The target is a bacterial protein containing a DUF4242 domain, and the sequence used here may cover just one domain of it. Its binding site spans helices and loops, with a hydrophobic patch bordered by polar and charged side chains.

Target sequence: MPRFIIERNIPQAGDWSDEEADDVTAKSEEVLANLPDVQWQLSYVVDDKLYCVYDAPDAESVNEHARRGGFPADKVSEVRRIIDPTSGGR

Starting binder, a nanobody: EVQLVESGGGLVQPGRSLTLSCAASGFTVSTYTVGWYRQAPGKQRELVAAIFVSILIYADSVKGRFTISRDNAKNSIYLQMNSLRPEDTALYYCAADDAGGGSVTYWGQGTQVTVSS

A model of the two together, with the target as the first chain:
């Protein structure tokens, strides 16, 4: 299944309380309950931006999740390859 | 068609309060990231307040003085501005970020707030 990285510009995201982060999580899970082909893996929250990682059949499926949840999808990138410290030791 | 119409601006004395309203049509405010921006003459437009999901976001310069809210039944967004200062003088814009692909920000025409003696 293809993997996507979605950039979401959210001012002050790095300052979220635990309760606020929980609310965002709950909203995402509520939307995902009706989109079985979209699998949320994780999100990295930085100062004013989220980098969200989803497995989905296509970019339109990712956009539909964003649309239903009210999440910005400022850039959607399909992952073409993953490398890590073990890649070079093959 | 998406429209945002601001109202409630005016001339007020320092220390007074105003409530800005933004009536939205063509979309549901509960499903968008919504907010207020302002632009003073000769300055860049800056974020004042926003709502993302249940999270209320404020510029440092307005924390404790301004309150953003959303009324889903009226499809409207509000900005309660208390303890107004001359530096709050600006054209205030309501904004909504279209969710999903092709991130688009919709803007109102703005409402003027002038804080002066």
């Amino acid at each position: 299944m293809p993997r996507f990285i979605i950039e979401r510009n959210i001012p002050q995201a790095g300052d979220w309380s635990d309760e606020e982060a929980d609310d965002v999580t709950a909203k995402s899970e509520e939307v995902l309950a009706n989109l079985p082909d979209v699998q949320w893996q994780l999100s990295y929250v930085v100062d004013d931006k989220l980098y969200c990682v989803y497995d989905a059949p296509d970019a339109e499926s990712v956009n539909e999740h964003a649309r239903r949840g009210g999440f910005p999808a400022d850039k959607v990138s399909e992952v073409r390859r993953i490398i890590d410290p073990t890649s070079g030791g093959r | 068609e998406v429209q945002l119409v601001e109202s409630g601006g005016g001339l007020v004395q320092p220390g007074r309060s105003l409530t800005l309203s933004c009536a939205a049509s063509g979309f549901t405010v509960s499903t968008y990231t919504v907010g207020w921006y302002r632009q003073a003459p000769g300055k860049q437009r800056e974020l004042v307040a926003a709502i993302f999901v249940s999270i209320l976001i404020y510029a440092d310069s307005v924390k404790g003085r301004f309150t953003i809210s959303r009324d889903n039944a009226k499809n409207s967004i509000y900005l309660q501005m208390n303890s107004l200062r001359p530096e709050d003088t600006a054209l205030y814009y309501c904004a909504a970020d279209d969710a999903g692909g092709g991130s688009v920000t919709y803007w109102g025409q703005g409402t003027q707030v002038t804080v002066s003696s």

Residues are numbered sequentially along each chain, not by an antibody scheme. At the start, the nanobody's CDR2 loop covered the patch formed by target residues Ile10, Trp16, Val24, Phe71 and Pro72. CDR3 reached the target's Asn63 and the stretch from Gly70 to Asp74, while framework residue Leu47 rested on target Pro11. All structures and outcomes here are computed predictions, untested by experiment.

The first variant put alanine in place of Phe52 in CDR2, and it underperformed the starting design in silico. The phenylalanine ring had touched the whole hydrophobic patch, and without it the binder could not be placed reliably. A methyl group was probably too small to fill that space.

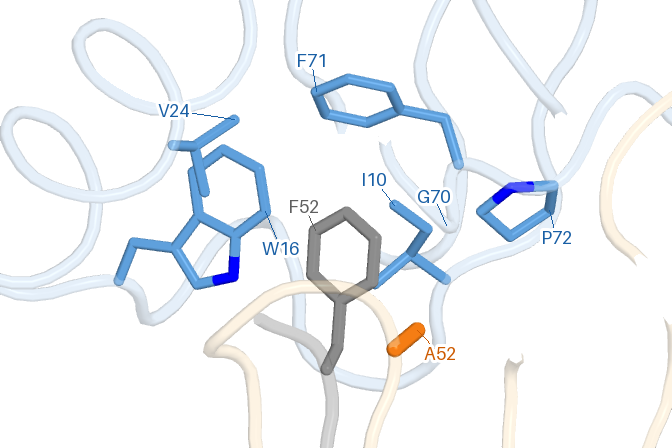
Alanine in place of Phe52, with the old side chain gray, the new one orange and target residues, including Ile10, Trp16 and Phe71, blue. Each close-up shows one of several predicted models, with close polar atoms joined by dashes; the text counts only contacts that most of the models share.

Lysine in place of Ser54, with glutamine in place of Tyr58, came out behind the start in the prediction. In CDR2, Ser54 had hydrogen-bonded to target Asp23, and the backbone of Tyr58 to target Gln12. Lysine might seem a natural partner for aspartate, but the variant's binding mode was too uncertain to show a salt bridge or implicate either substitution.

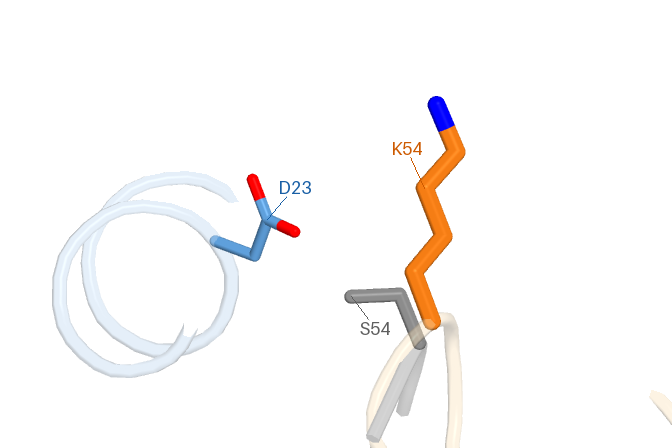
Lysine in place of Ser54 beside target Asp23, with the variant laid onto the earlier pose.

With glutamine in place of Phe52, the binder was far inferior to the start by the score. No dependable arrangement of the complex emerged. Glutamine has more reach than alanine, but its polar amide was presumably a poor match for target Ile10, Trp16 and Phe71.

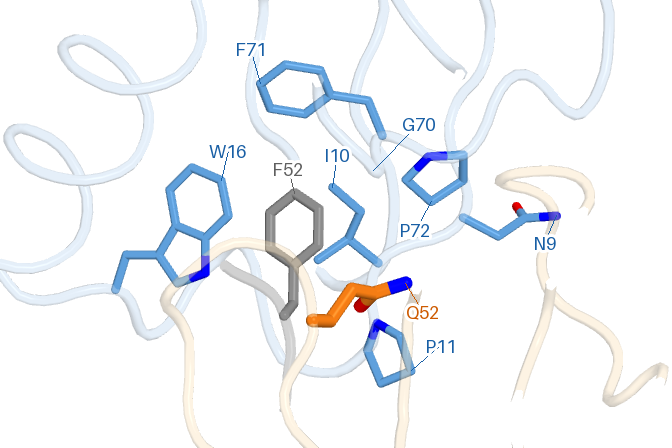
Glutamine in place of Phe52, among target residues including Ile10, Trp16, Phe71 and Pro72.

Proline in place of Ala99 in CDR3 outperformed the start in silico and became the best design so far. Alanine had lain against target Gly70 and Phe71. Proline lay against Arg67 and Gly70, while the binder's Val53 picked up contact with Phe71. Because its ring restricts the backbone, proline may have steadied the loop in a shape suited to this surface.

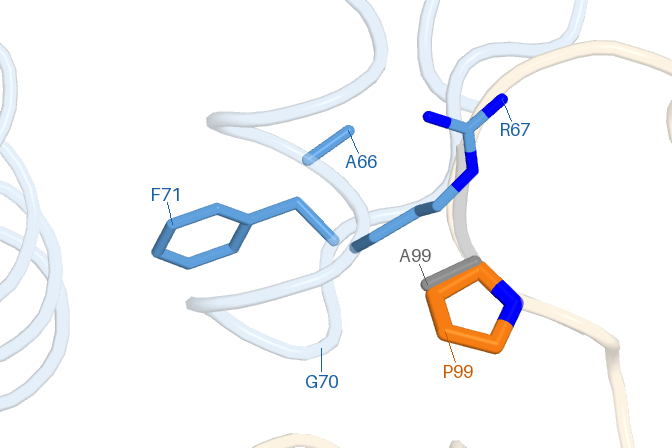
Proline in place of Ala99, with target Ala66, Arg67, Gly70 and Phe71.

Adding tyrosine in place of Ile57 and tryptophan in place of Gly100 put the variant far behind the Pro99 design in the prediction. Ile57 had nestled against target Pro11 and Gln12, and Gly100 had shared a backbone-to-backbone hydrogen bond with target Phe71. Either large ring could have crowded the interface, but the modelled placement was too unsure to tell.

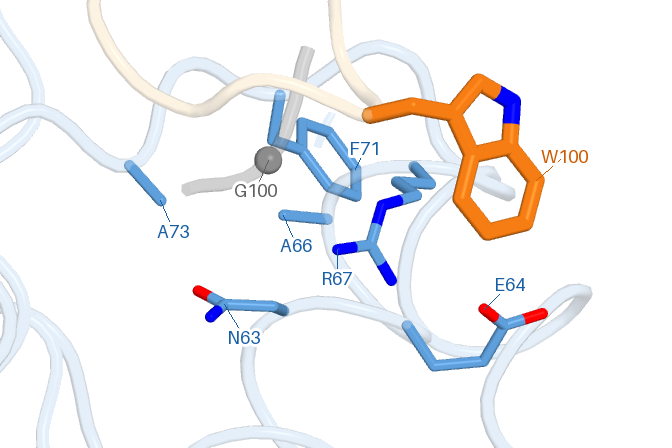
Tryptophan in place of Gly100, laid onto the earlier pose near target Asn63, Arg67 and Phe71.

A variant with aspartate in place of Val53 and histidine in place of Ser103 heavily underperformed the Pro99 design in silico. Valine had packed against target Lys27 and Phe71, whereas aspartate only grazed Lys27 despite their opposite charges. Histidine lost the serine's hydrogen bonds to target Asp74 and found no lasting partner. The binder's hydrogen bonds from Ser54 and Gly101 also disappeared, suggesting a disturbance across both loops.

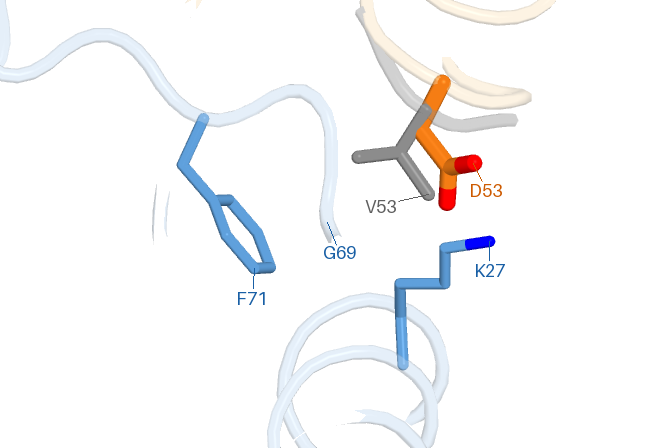
Aspartate in place of Val53, with target Lys27, Gly69 and Phe71.

Leucine in place of Ile57 was far inferior by the score to the best design so far. Leucine kept the contact with target Pro11 but not the one with Gln12. The two side chains differ only in where they branch, so shape may matter here, although that small contact change hardly explains so large a drop.

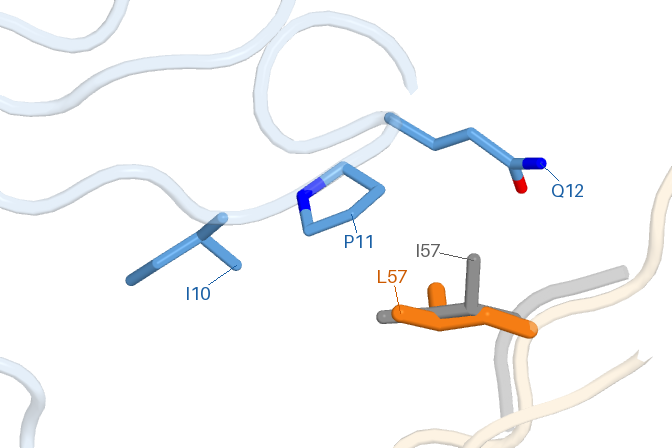
Leucine in place of Ile57, with target Ile10, Pro11 and Gln12.

In CDR3, isoleucine in place of Gly100 and methionine in place of Gly102 together came out far behind the Pro99 design in the prediction. Methionine settled against target Ala73 and Asp74, where glycine had only brushed Ala73. However, position 100 lost its backbone bond to target Phe71, Gly101 lost its bond to target Asn63, and the binder shifted. The added packing apparently could not make up for this.

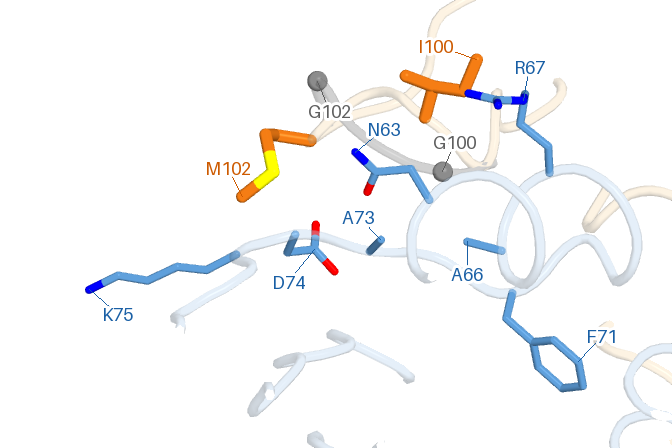
Isoleucine in place of Gly100 and methionine in place of Gly102, near target Arg67, Phe71, Ala73 and Asp74.

Phenylalanine in place of Gly100, paired with histidine in place of Ser103, underperformed the Pro99 design in silico. The phenylalanine made no stable contact, the histidine only skimmed target Asp74, and the backbone bonds to target Phe71 and Asn63 were again missing. Glycine at 100 may allow a backbone shape that larger residues resist, though it was never replaced alone.

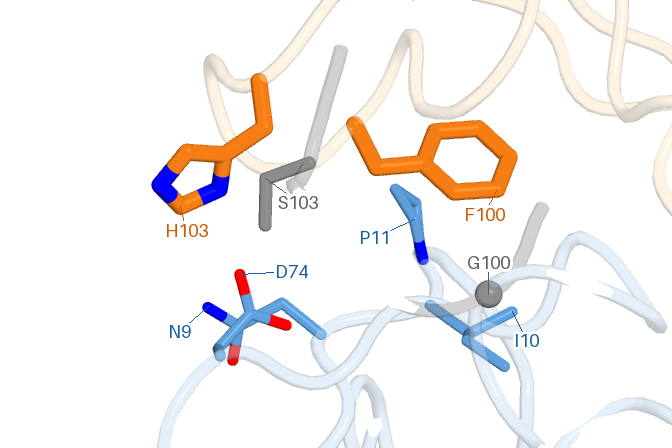
Phenylalanine in place of Gly100 and histidine in place of Ser103, with target Asn9, Ile10, Pro11 and Asp74 and the old binder laid onto the new pose.

Aspartate in place of Thr31 and isoleucine in place of Gly101 came out ahead of the Pro99 design in the prediction, and both were carried forward. In CDR3, Ile101 kept the backbone bond to target Asn63 and added packing against Asn63 and Val76. In CDR1, residue 31 had only a glancing contact with target Gly70 before and after, and elsewhere the binder's Phe52 lost touch with target Pro72. The new packing is the more visible explanation, but the substitutions were not tested separately.

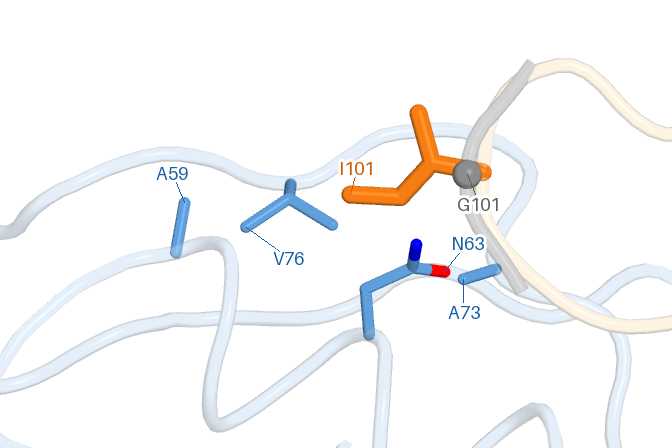
Isoleucine in place of Gly101, with target Ala59, Asn63, Ala73 and Val76.

Glutamate in place of Asp98 was inferior by the score to this new best design. Neither side chain held a steady contact with the target, so the interface contacts do not explain the result.

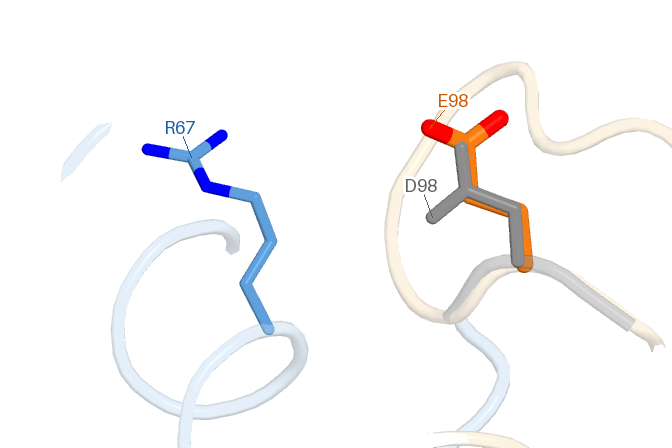
Glutamate in place of Asp98, with target Arg67.

With glycine in place of Ser54 and leucine in place of Ile55, the binder greatly underperformed the best design so far in silico. Leucine kept isoleucine's contacts with target Trp16, Glu20 and Val24 and also reached Asp23, but glycine gave up the hydrogen bond to Asp23. CDR3 gained contacts with target Ala59 and Ala73 while Pro99 left Arg67. Losing the serine hydroxyl, or loosening CDR2, may have outweighed the gains.

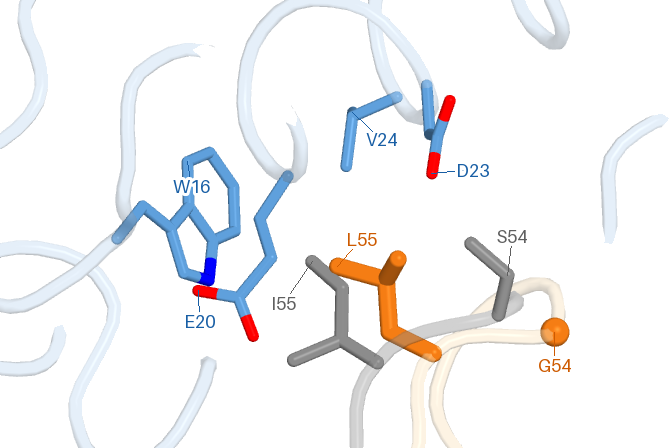
Leucine in place of Ile55 and glycine in place of Ser54, with target Trp16, Glu20, Asp23 and Val24.

Lysine in place of Ser54, this time with serine in place of Ile57, fell far behind the best design so far in the prediction. The substitutions removed the hydroxyl that bonded to target Asp23 and the hydrophobic side chain lying against target Gln12. Either loss could have mattered, but there was no trustworthy docked structure to inspect.

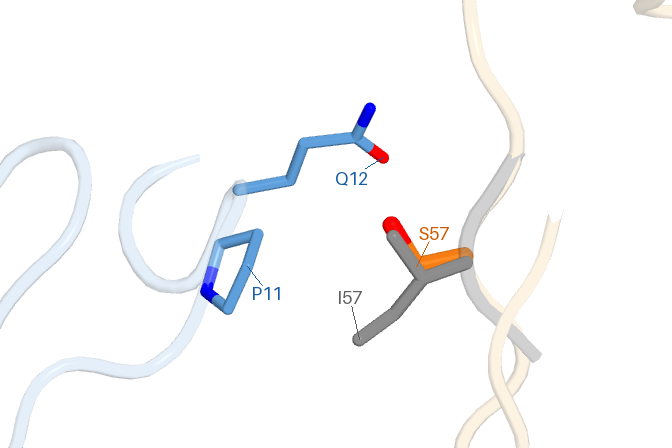
Serine in place of Ile57, laid onto the earlier pose beside target Pro11 and Gln12.

Arginine in place of Thr33, combined with proline in place of Tyr58, was far inferior by the score to the best design so far. In CDR1, threonine had scarcely met target Gly70, whereas arginine hydrogen-bonded to the backbone of target Asn9. Proline preserved the backbone bond to target Gln12. The binder's Phe52 regained target Pro72, and its Val53 lost target Lys27. These mixed changes leave the size of the drop unexplained.

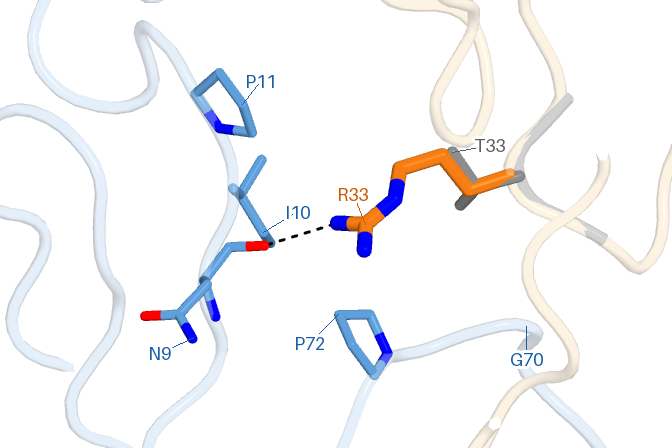
Arginine in place of Thr33, near target Asn9, Gly70 and Pro72.

Tryptophan in place of Phe52 underperformed the best design so far by a wide margin in silico. The larger ring kept target Ile10, Trp16 and Phe71, added Val24 and Pro72, and hydrogen-bonded to the backbone of Gly70. Meanwhile, the binder's Ile55 lost target Trp16 and its Ile57 lost target Gln12. The extra bulk seems to have come at the expense of its CDR2 neighbours.

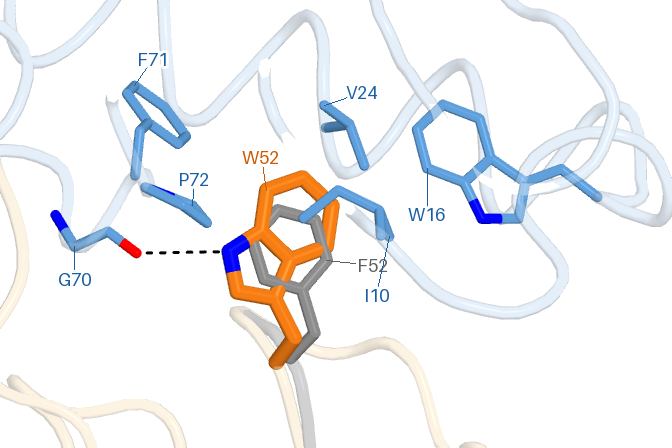
Tryptophan in place of Phe52, with target Ile10, Trp16, Val24, Gly70, Phe71 and Pro72.

Valine in place of both Ile55 and Tyr58 was superior by the score to the best design so far, and the pair was kept. Val55 stayed against target Trp16 and Glu20 but gave up Val24, and Val58 retained the backbone bond to target Gln12. The binder's Phe52 recovered target Val24 and Pro72. A shorter residue at 55 may have let that ring settle, though either substitution could be responsible.

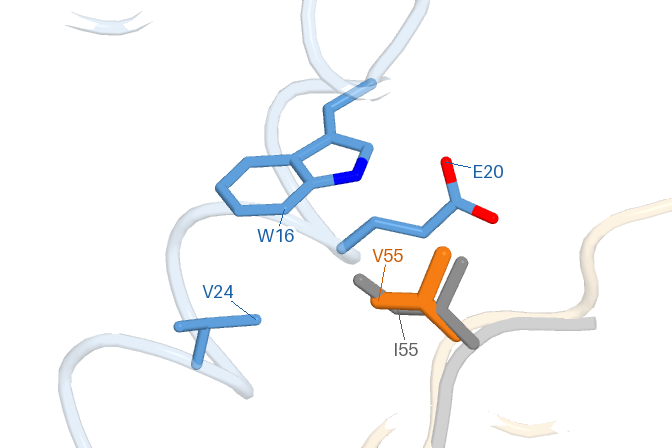
Valine in place of Ile55, with target Trp16, Glu20 and Val24.

That variant was the best overall, far ahead of the start in the prediction and with a confidently modelled interface. It differed from the start by carrying Asp31, Val55, Val58, Pro99 and Ile101.

Final sequence: EVQLVESGGGLVQPGRSLTLSCAASGFTVSDYTVGWYRQAPGKQRELVAAIFVSVLIVADSVKGRFTISRDNAKNSIYLQMNSLRPEDTALYYCAADDPGIGSVTYWGQGTQVTVSS

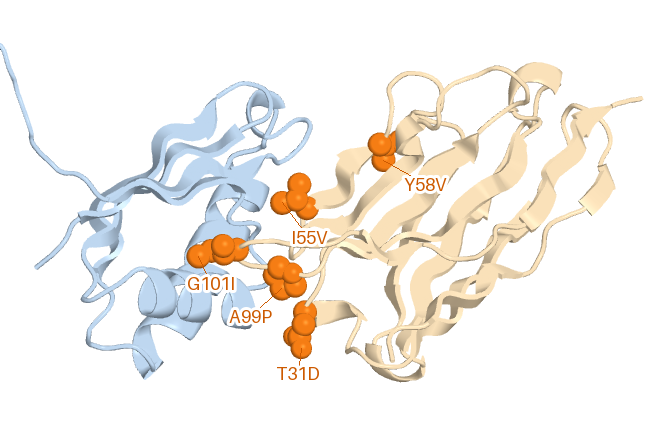
The whole final complex, with the target pale blue, the binder pale orange and side chains that differ from the start as orange spheres.

For this target, the predictions favor a binder with phenylalanine at 52, seated on the hydrophobic patch around target Trp16 and Phe71. Smaller, polar and larger replacements all fared worse. Around it, they favor compact, beta-branched hydrophobic residues (Val53, Val55 and Ile57) and a serine at 54 to hydrogen-bond with target Asp23. Position 58 holds target Gln12 through its backbone and did not need an aromatic ring. In CDR3, they favor proline at 99, glycine at 100 for the backbone bond to target Phe71, and isoleucine at 101 against target Asn63 and Val76, a choice tested only alongside Asp31.

The predictions argue against leucine at 57 and glutamate at 98. With less certainty, since these came in pairs, they also disfavor bulk at 100, charge at 53 or 54, and histidine at 103. Extra contacts were generally a poor trade when they came with weaker CDR2 packing or the loss of existing hydrogen bonds.